Tuning a nanobody against a bacterial cupin

The target was a bacterial cupin domain-containing protein. Its binding site combined a strand near the start of the chain with a neighbouring strand and several loops, offering both charged and nonpolar surfaces.

Target sequence: MKKAVIFLCLLAGTLAAQEARVTPLLSKDLPDLPGKEGRMIIVNYPPGGSTAVHRHNADVFVYVMEGSVVMQVKGGKQMTLTAGQSFYEAPGDIHLVSKNASTTAPAKFVVFFVTDKGAPISTPVK

Starting nanobody: EVQLVESGGGLVQPGGSLRLSCAASGSISGIRLMAWYRQAPGKGRELVAGIWSDGGTDYADSVKGRFTISRDNAKNTLYLQMNSLRPEDTAVYYCAFVKSRWGGWLGLLYWGQGTLVTVSS

Backbone model:
């Protein structure tokens, strides 16, 4: 008398696969803007990936390289951006929505920040 | 807090090799990316190579095929093997660790003090 072993193939062993990959590319003190630095990063969202609500104390410029992303600053219109499109956040804006628009394809975008020298890229919002 | 200490820099002739090491201590849980950056005089600090917590790697185009990033998790040490060195590789090399916060791309970036690599005949 043998028990049939039913393997539960619904292992959610890839929870980390929803996490963004953020690659800092470049930082530079800005000679013409004393006390400021420029920073560039690449963000890769896996399918269904997103970022928690956050704030940047910086001017933030986004350019979508591949795929599609949904972006919204609190109080602003929610936008879906595809490759070649751009998005801006002002200092102090709350980035309410940042997510991959696709559950099947990755998305990749570059971000350029103008921020106070040494400031964190972002801070959490409760 | 993460503390990073680089070593292995020095003077080397073109075509030579160096191996950089970065020893990490402190609270290293949650590190997503370990990377080498470099800064030449008058330039910004730019990515050379990175290794993700899942083992994926990224390289600057200018170093692909010549540099190899690796890590030893038991020793909390990041390495950069630099082969076929060229004068344009002359820079201060910095180790950087990126710790994830709040489940997203908004991590903390920790830096070492840097180690100088000079490639000159």
């Amino acid at each position: 008398m043998k028990k049939a072993v039913i393997f539960l193939c619904l292992l959610a062993g890839t929870l980390a696969a929803q996490e963004a990959r953020v690659t800092p590319l470049l930082s530079k003190d800005l000679p013409d803007l004393p006390g400021k630095e420029g920073r560039m990063i690449i963000v890769n969202y896996p399918p269904g990936g997103s970022t928690a609500v956050h704030r940047h104390n910086a001017d933030v410029f986004v350019y979508v390289m591949e795929g599609s992303v949904v972006m919204q600053v609190k109080g602003g219109k929610q936008m879906t951006l595809t490759a070649g499109q751009s998005f801006y956040e002002a200092p102090g804006d709350i980035h309410l929505v940042s997510k991959n628009a696709s559950t099947t394809a990755p998305a990749k975008f570059v971000v350029f920040f103008v921020t106070d020298k040494g400031a964190p890229i972002s801070t959490p919002v409760k | 807090e993460v503390q990073l200490v680089e070593s292995g820099g020095g003077l080397v002739q073109p075509g030579g090799s160096l191996r950089l090491s970065c020893a990490a201590s402190g609270s290293i849980s949650g590190i997503r990316l370990m990377a080498w950056y470099r800064q030449a005089p008058g330039k910004g600090r730019e990515l050379v190579a990175g290794i993700w917590s899942d083992g994926g790697t990224d390289y600057a185009d200018s170093v692909k095929g010549r540099f190899t990033i690796s890590r030893d998790n038991a020793k909390n040490t990041l390495y950069l093997q630099m082969n076929s060195l060229r004068p344009e590789d002359t820079a201060v090399y910095y180790c950087a660790f990126v710790k994830s916060r709040w489940g997203g791309w908004l991590g903390l970036l920790y830096w070492g003090q840097g180690t100088l690599v000079t490639v000159s005949s």

The nanobody's framework residues Tyr37, Arg45 and Leu47 hydrogen-bonded to the target backbone, while its binding loops, CDR1 to CDR3, reached the surrounding surface. Residues are numbered sequentially, not by an antibody scheme. All structures and shifts in binding were computed rather than measured. Each candidate was built on the best design so far, the incumbent, and compared with it.

The first candidate was p.Leu106Gly, at a CDR3 leucine that grazed the target's Ser122. It likely disfavored complex formation and was dropped. No reliable pose emerged, but glycine may have removed useful nonpolar bulk or loosened the loop.

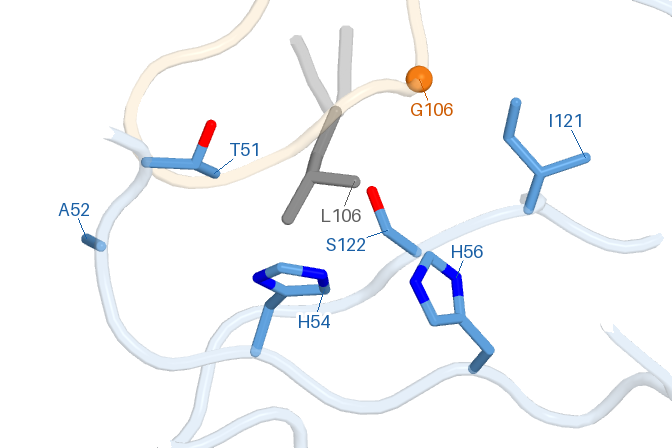
The p.Leu106Gly change, with the old side chain gray, the new residue orange and target residues, including Ile121 and Ser122, blue. Throughout, dashed lines are the polar contacts of just the one model drawn; the text follows the consensus of the predictions, so the two can differ.

Next came p.Leu109Glu in CDR3, where leucine lightly touched the target's Pro24 and Arg39. Predicted affinity increased greatly, and this became the incumbent. Glu109 formed a salt bridge with Arg39, probably turning a marginal contact into a useful pairing of opposite charges.

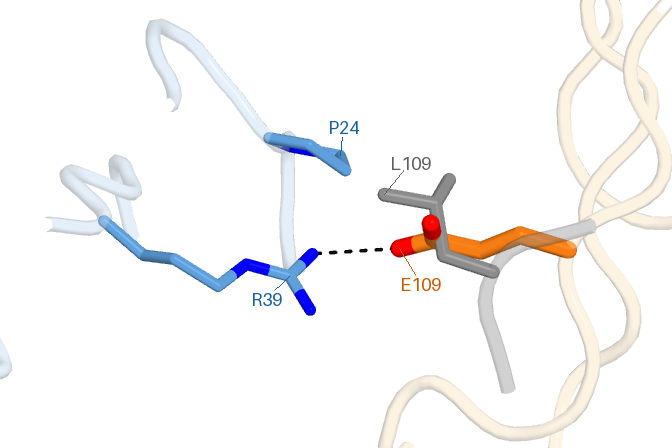
The p.Leu109Glu change beside target Pro24 and Arg39.

In p.Gly103Arg + p.Glu109Asp, that bridging glutamate was shortened, and a CDR3 glycine skimming target Glu19, Ser50 and Thr51 was enlarged. Modelled binding dropped sharply. Asp109 still bridged to target Arg39, and Arg103 made only glancing contacts, so the contacts did not explain the loss.

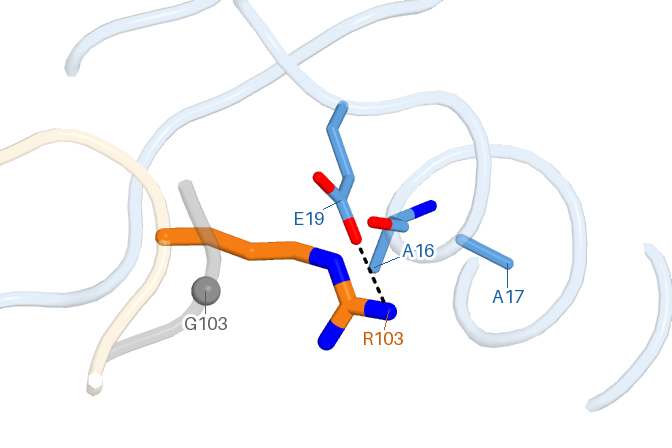
The p.Gly103Arg change with target Ala16, Ala17 and Glu19.

The pair p.Gly56Phe + p.Glu109Ser altered a CDR2 glycine at the edge of target Arg21 and the glutamate paired with target Arg39. It likely disfavored complex formation strongly, and gave no dependable pose. Serine cannot form a salt bridge, and phenylalanine may have crowded CDR2, but their effects were not separated.

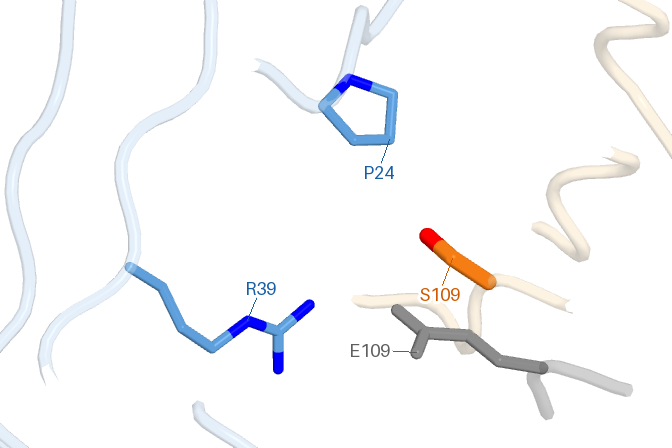
The p.Glu109Ser change with target Pro24 and Arg39.

The candidate p.Arg32Phe + p.Gly56Asn changed the same glycine along with CDR1's Arg32, which bridged to target Glu19 and hydrogen-bonded to the backbone of target Ala20, though it lay near the like-charged Arg21. Predicted affinity decreased steeply. The pose was uncertain, but losing those polar bonds may have outweighed any relief from repulsion.

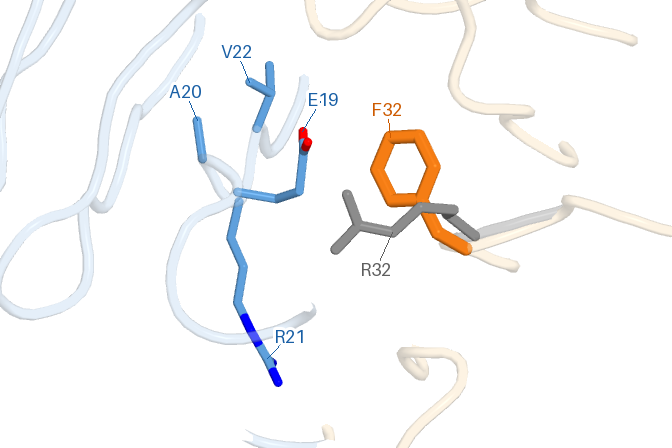
The p.Arg32Phe change with target Glu19, Ala20, Arg21 and Val22.

With p.Gly56Asp + p.Ser100Met, two light contacts were replaced: glycine's with target Arg21 and a CDR3 serine's with target Glu19. Binding rose in the model, and both changes were kept. Asp56 formed a salt bridge with Arg21 and Met100 rested against target Val22, although the binder's Trp52 lost contact with target Thr23. The added charge pair, the nonpolar packing or both could have helped.

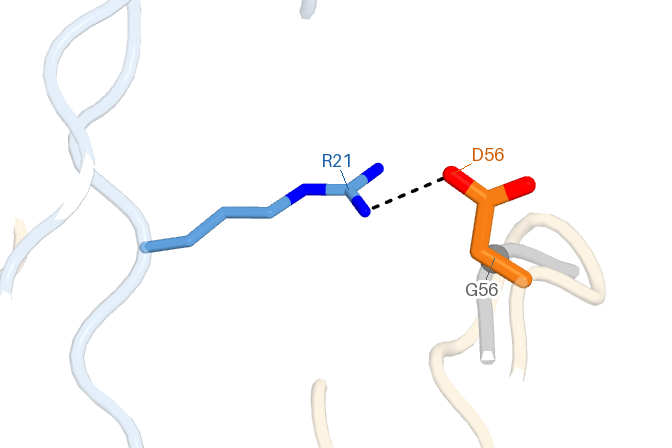
The p.Gly56Asp change beside target Arg21.

The changes p.Asp54Ile + p.Gly104Thr replaced CDR2's other salt bridge partner for target Arg21 and a CDR3 glycine brushing target Ala20 and Val22. Together they likely disfavored complex formation. Ile54 hardly reached Arg21, while Thr104 lay against target Ser122. Elsewhere in CDR3, Trp105 gained target His95 and Trp102 lost target Pro124. The missing bridge was one plausible cost.

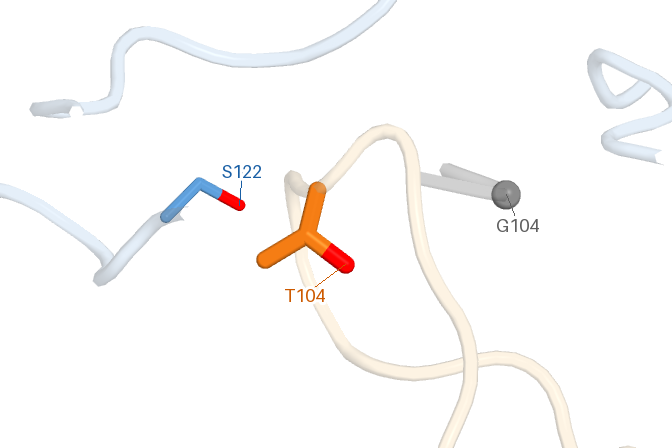
The p.Gly104Thr change near target Ser122, with the old binder laid onto the new pose.

The single change p.Trp105Tyr shrank a CDR3 residue that nestled against target Ile41, Val43, Thr51, His56, Phe109 and Val111 and hydrogen-bonded to Tyr45 and Ser122. Predicted affinity roughly matched that of the incumbent, which stayed. Tyr105 took over target Pro124 from the binder's Trp102. The contacts did not explain why giving up so much packing cost so little.

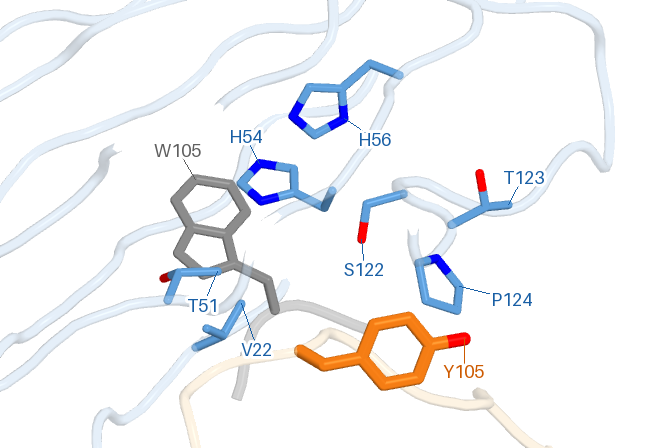
The p.Trp105Tyr change with target residues including Thr51, His56 and Pro124.

In p.Trp52Gly + p.Gly104Trp, CDR2 gave up a tryptophan lying against target Arg21, and CDR3 gained one at the glycine near target Ala20 and Val22. Modelled binding dropped heavily, with no trustworthy pose. Aromatic rings make good surfaces for arginine, so removing one may have hurt, as may the new bulk in CDR3.

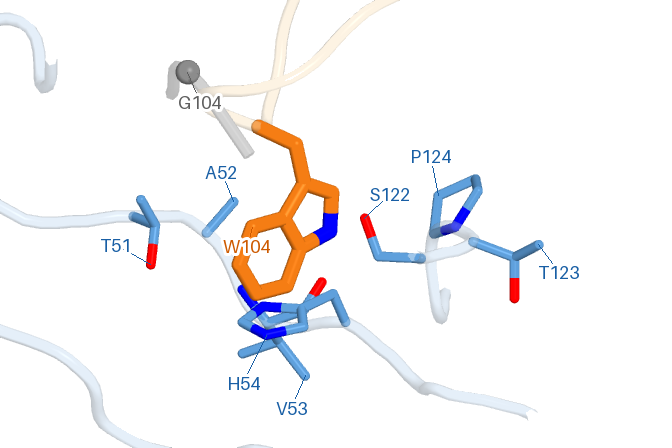
The p.Gly104Trp change laid onto the earlier design's pose, with target Thr51 to His54 and Ser122 to Pro124.

Two leucines were trimmed in p.Leu33Ala + p.Leu106Val: one in CDR1 against target Thr23, the other now against target Ser122 and Pro124. The pair likely disfavored complex formation by a wide margin. Smaller side chains may have left gaps, though no reliable pose was available to show it.

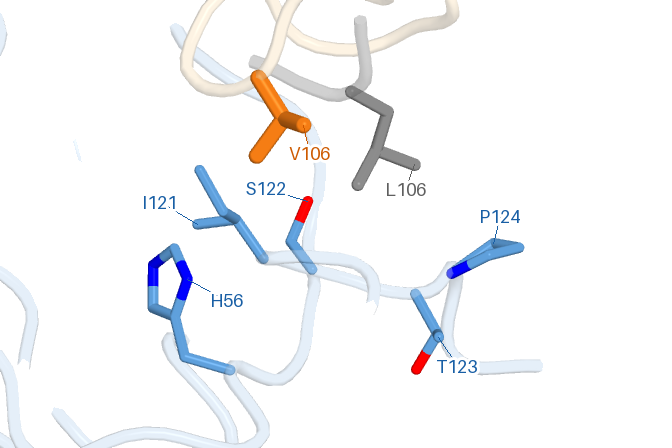
The p.Leu106Val change with target His56 and Ile121 to Pro124.

The candidate p.Asp54Asn + p.Leu106Pro neutralized an aspartate bridging to target Arg21 and replaced the leucine on target Ser122 and Pro124. Predicted affinity decreased. Asn54 only grazed Arg21, and Pro106 settled against target Val22 and Pro24. The binder's Trp52 and Trp105 gained packing, but its Arg32 lost the bridge to target Glu19 and its Leu33 left target Thr23. The lost charge pairs may have outweighed the gains.

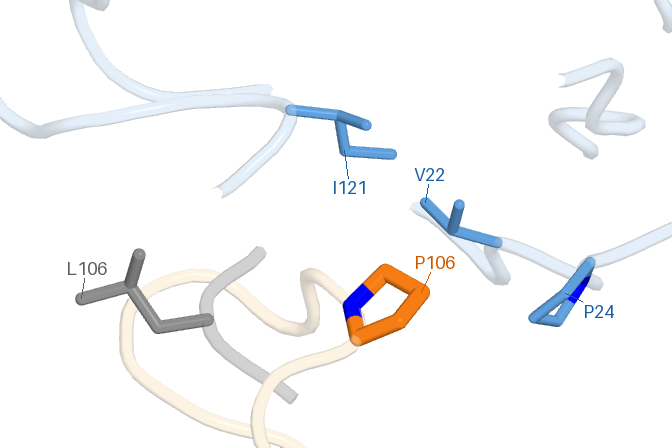
The p.Leu106Pro change with target Val22, Pro24 and Ile121, the old binder laid onto the new pose.

On its own, p.Trp52Asp swapped the ring against target Arg21 for an acid. Binding fell sharply in the model, and the pose was unresolved. Although aspartate complements arginine's charge, this position seemed to need a broad packing surface, consistent with the earlier glycine candidate.

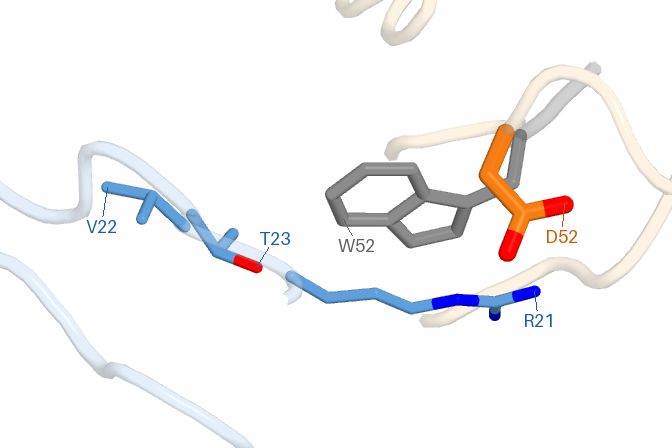
The p.Trp52Asp change laid onto the earlier design's pose, with target Arg21, Val22 and Thr23.

The pair p.Asp54Glu + p.Asp58Glu lengthened two CDR2 acids, one bridging to target Arg21 and one just reaching target Thr23. It likely left complex formation about unaffected and was not kept. Both contacts persisted, suggesting that charge mattered more than length at position 54.

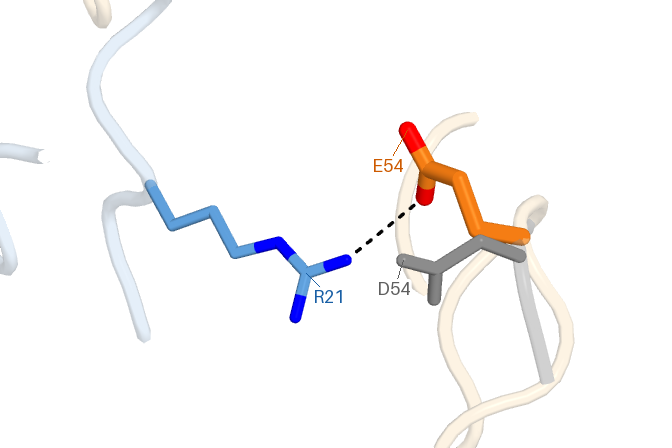
The p.Asp54Glu change beside target Arg21.

In CDR3, p.Val98Phe + p.Arg101Gly replaced a valine that skimmed target Pro24 and an arginine with no lasting target contact. Predicted affinity increased, making this the incumbent. Phe98 pressed against Pro24, a ring pairing that is often favorable. Gly101 made no steady contact, but the binder's Gly103 gained a backbone hydrogen bond to target Ala52, and Trp102 and Trp105 gained packing against target Ser122. Binder Leu33 lost target Thr23. Better filling, a resettled loop or both might account for the gain.

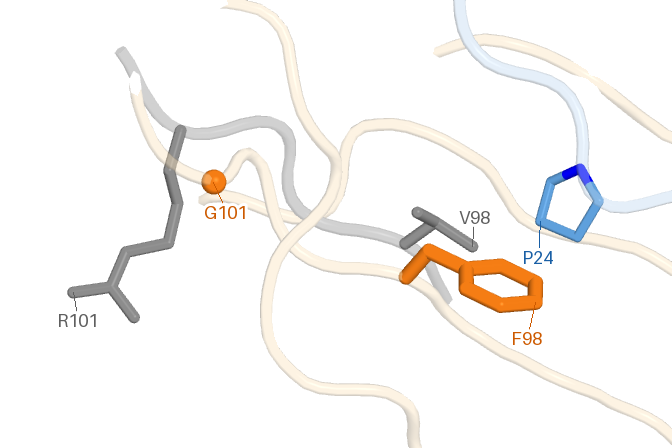
The p.Val98Phe + p.Arg101Gly changes with target Pro24.

The candidate p.Trp102Pro + p.Trp105Tyr replaced both of those tryptophans. The first covered target His54 and Ser122 to Pro124, and the second a patch including Val22, Ile41 and His56. Modelled binding held about steady, and the incumbent remained. Pro102 brushed target Ala52, Tyr105 lay on target Pro124, and binder Leu106 lost target Pro24. Again, extensive contacts were a poor guide to importance.

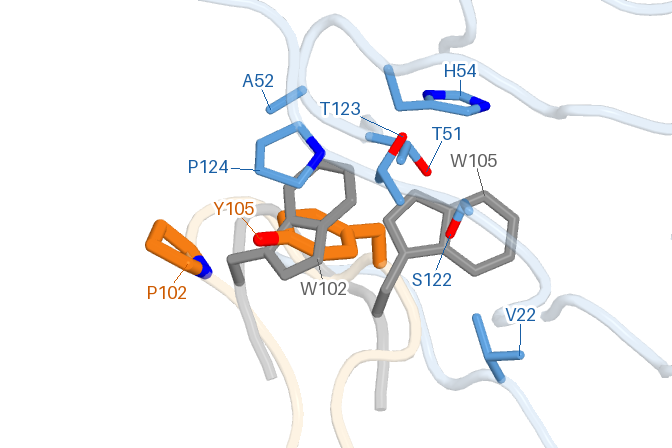
The p.Trp102Pro + p.Trp105Tyr changes with target residues including Ala52, His54 and Pro124.

The change p.Asp58Val removed a CDR2 charge at the fringe of target Thr23. It likely made little difference to complex formation and was not adopted. Val58 stayed just as peripheral, which probably explained the tolerance, while binder Leu106 gained contact with target Val22.

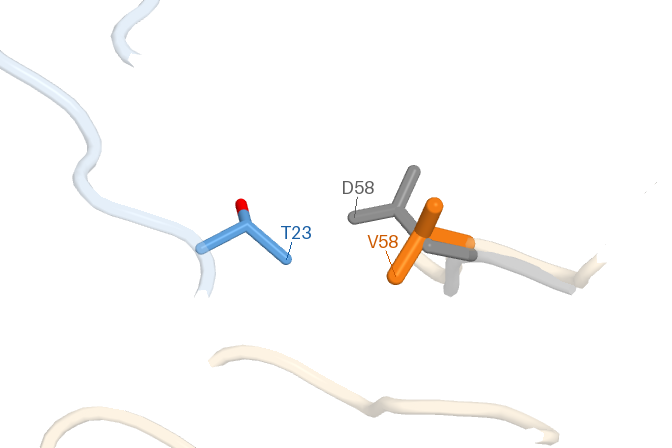
The p.Asp58Val change beside target Thr23.

The best design carried p.Gly56Asp + p.Val98Phe + p.Ser100Met + p.Arg101Gly + p.Leu109Glu. It was predicted to bind far better than the start, with a confidently modelled interface.

Final nanobody: EVQLVESGGGLVQPGGSLRLSCAASGSISGIRLMAWYRQAPGKGRELVAGIWSDGDTDYADSVKGRFTISRDNAKNTLYLQMNSLRPEDTAVYYCAFFKMGWGGWLGLEYWGQGTLVTVSS

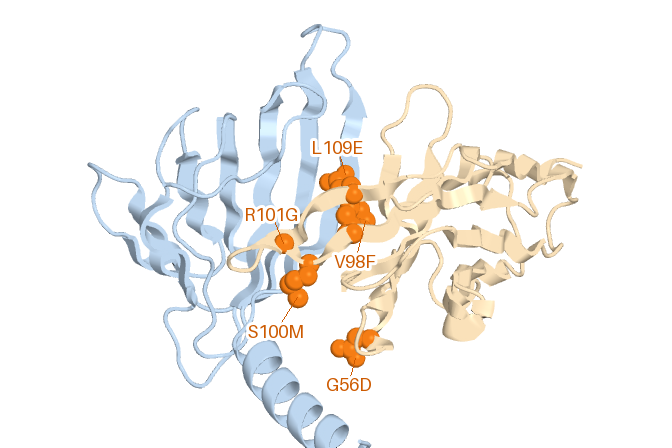
The final complex, with the target pale blue, the binder pale orange and side chains that differ from the start as orange spheres.

The predictions favored a binder that met the target's arginines with acids: Glu109 for Arg39, the clearest single gain, and acids at 54 and 56 for Arg21, backed by the ring of Trp52. They also favored keeping binder Arg32 opposite target Glu19, with Leu106 and the larger nonpolar Phe98 and Met100 in CDR3, although the last two arrived only in paired changes. Framework Tyr37, Arg45 and Leu47 held the target strand from Pro24 to Ser27 and were never varied.

The models argued against aspartate at binder position 52 and glycine at 106. On the weaker evidence of paired changes, they also argued against neutralizing 32, 54 or 109, shortening Leu33 or Glu109, and enlarging Gly103 or Gly104. Position 58 accepted glutamate or valine, and tyrosine served about as well as tryptophan at 105, even with proline at 102.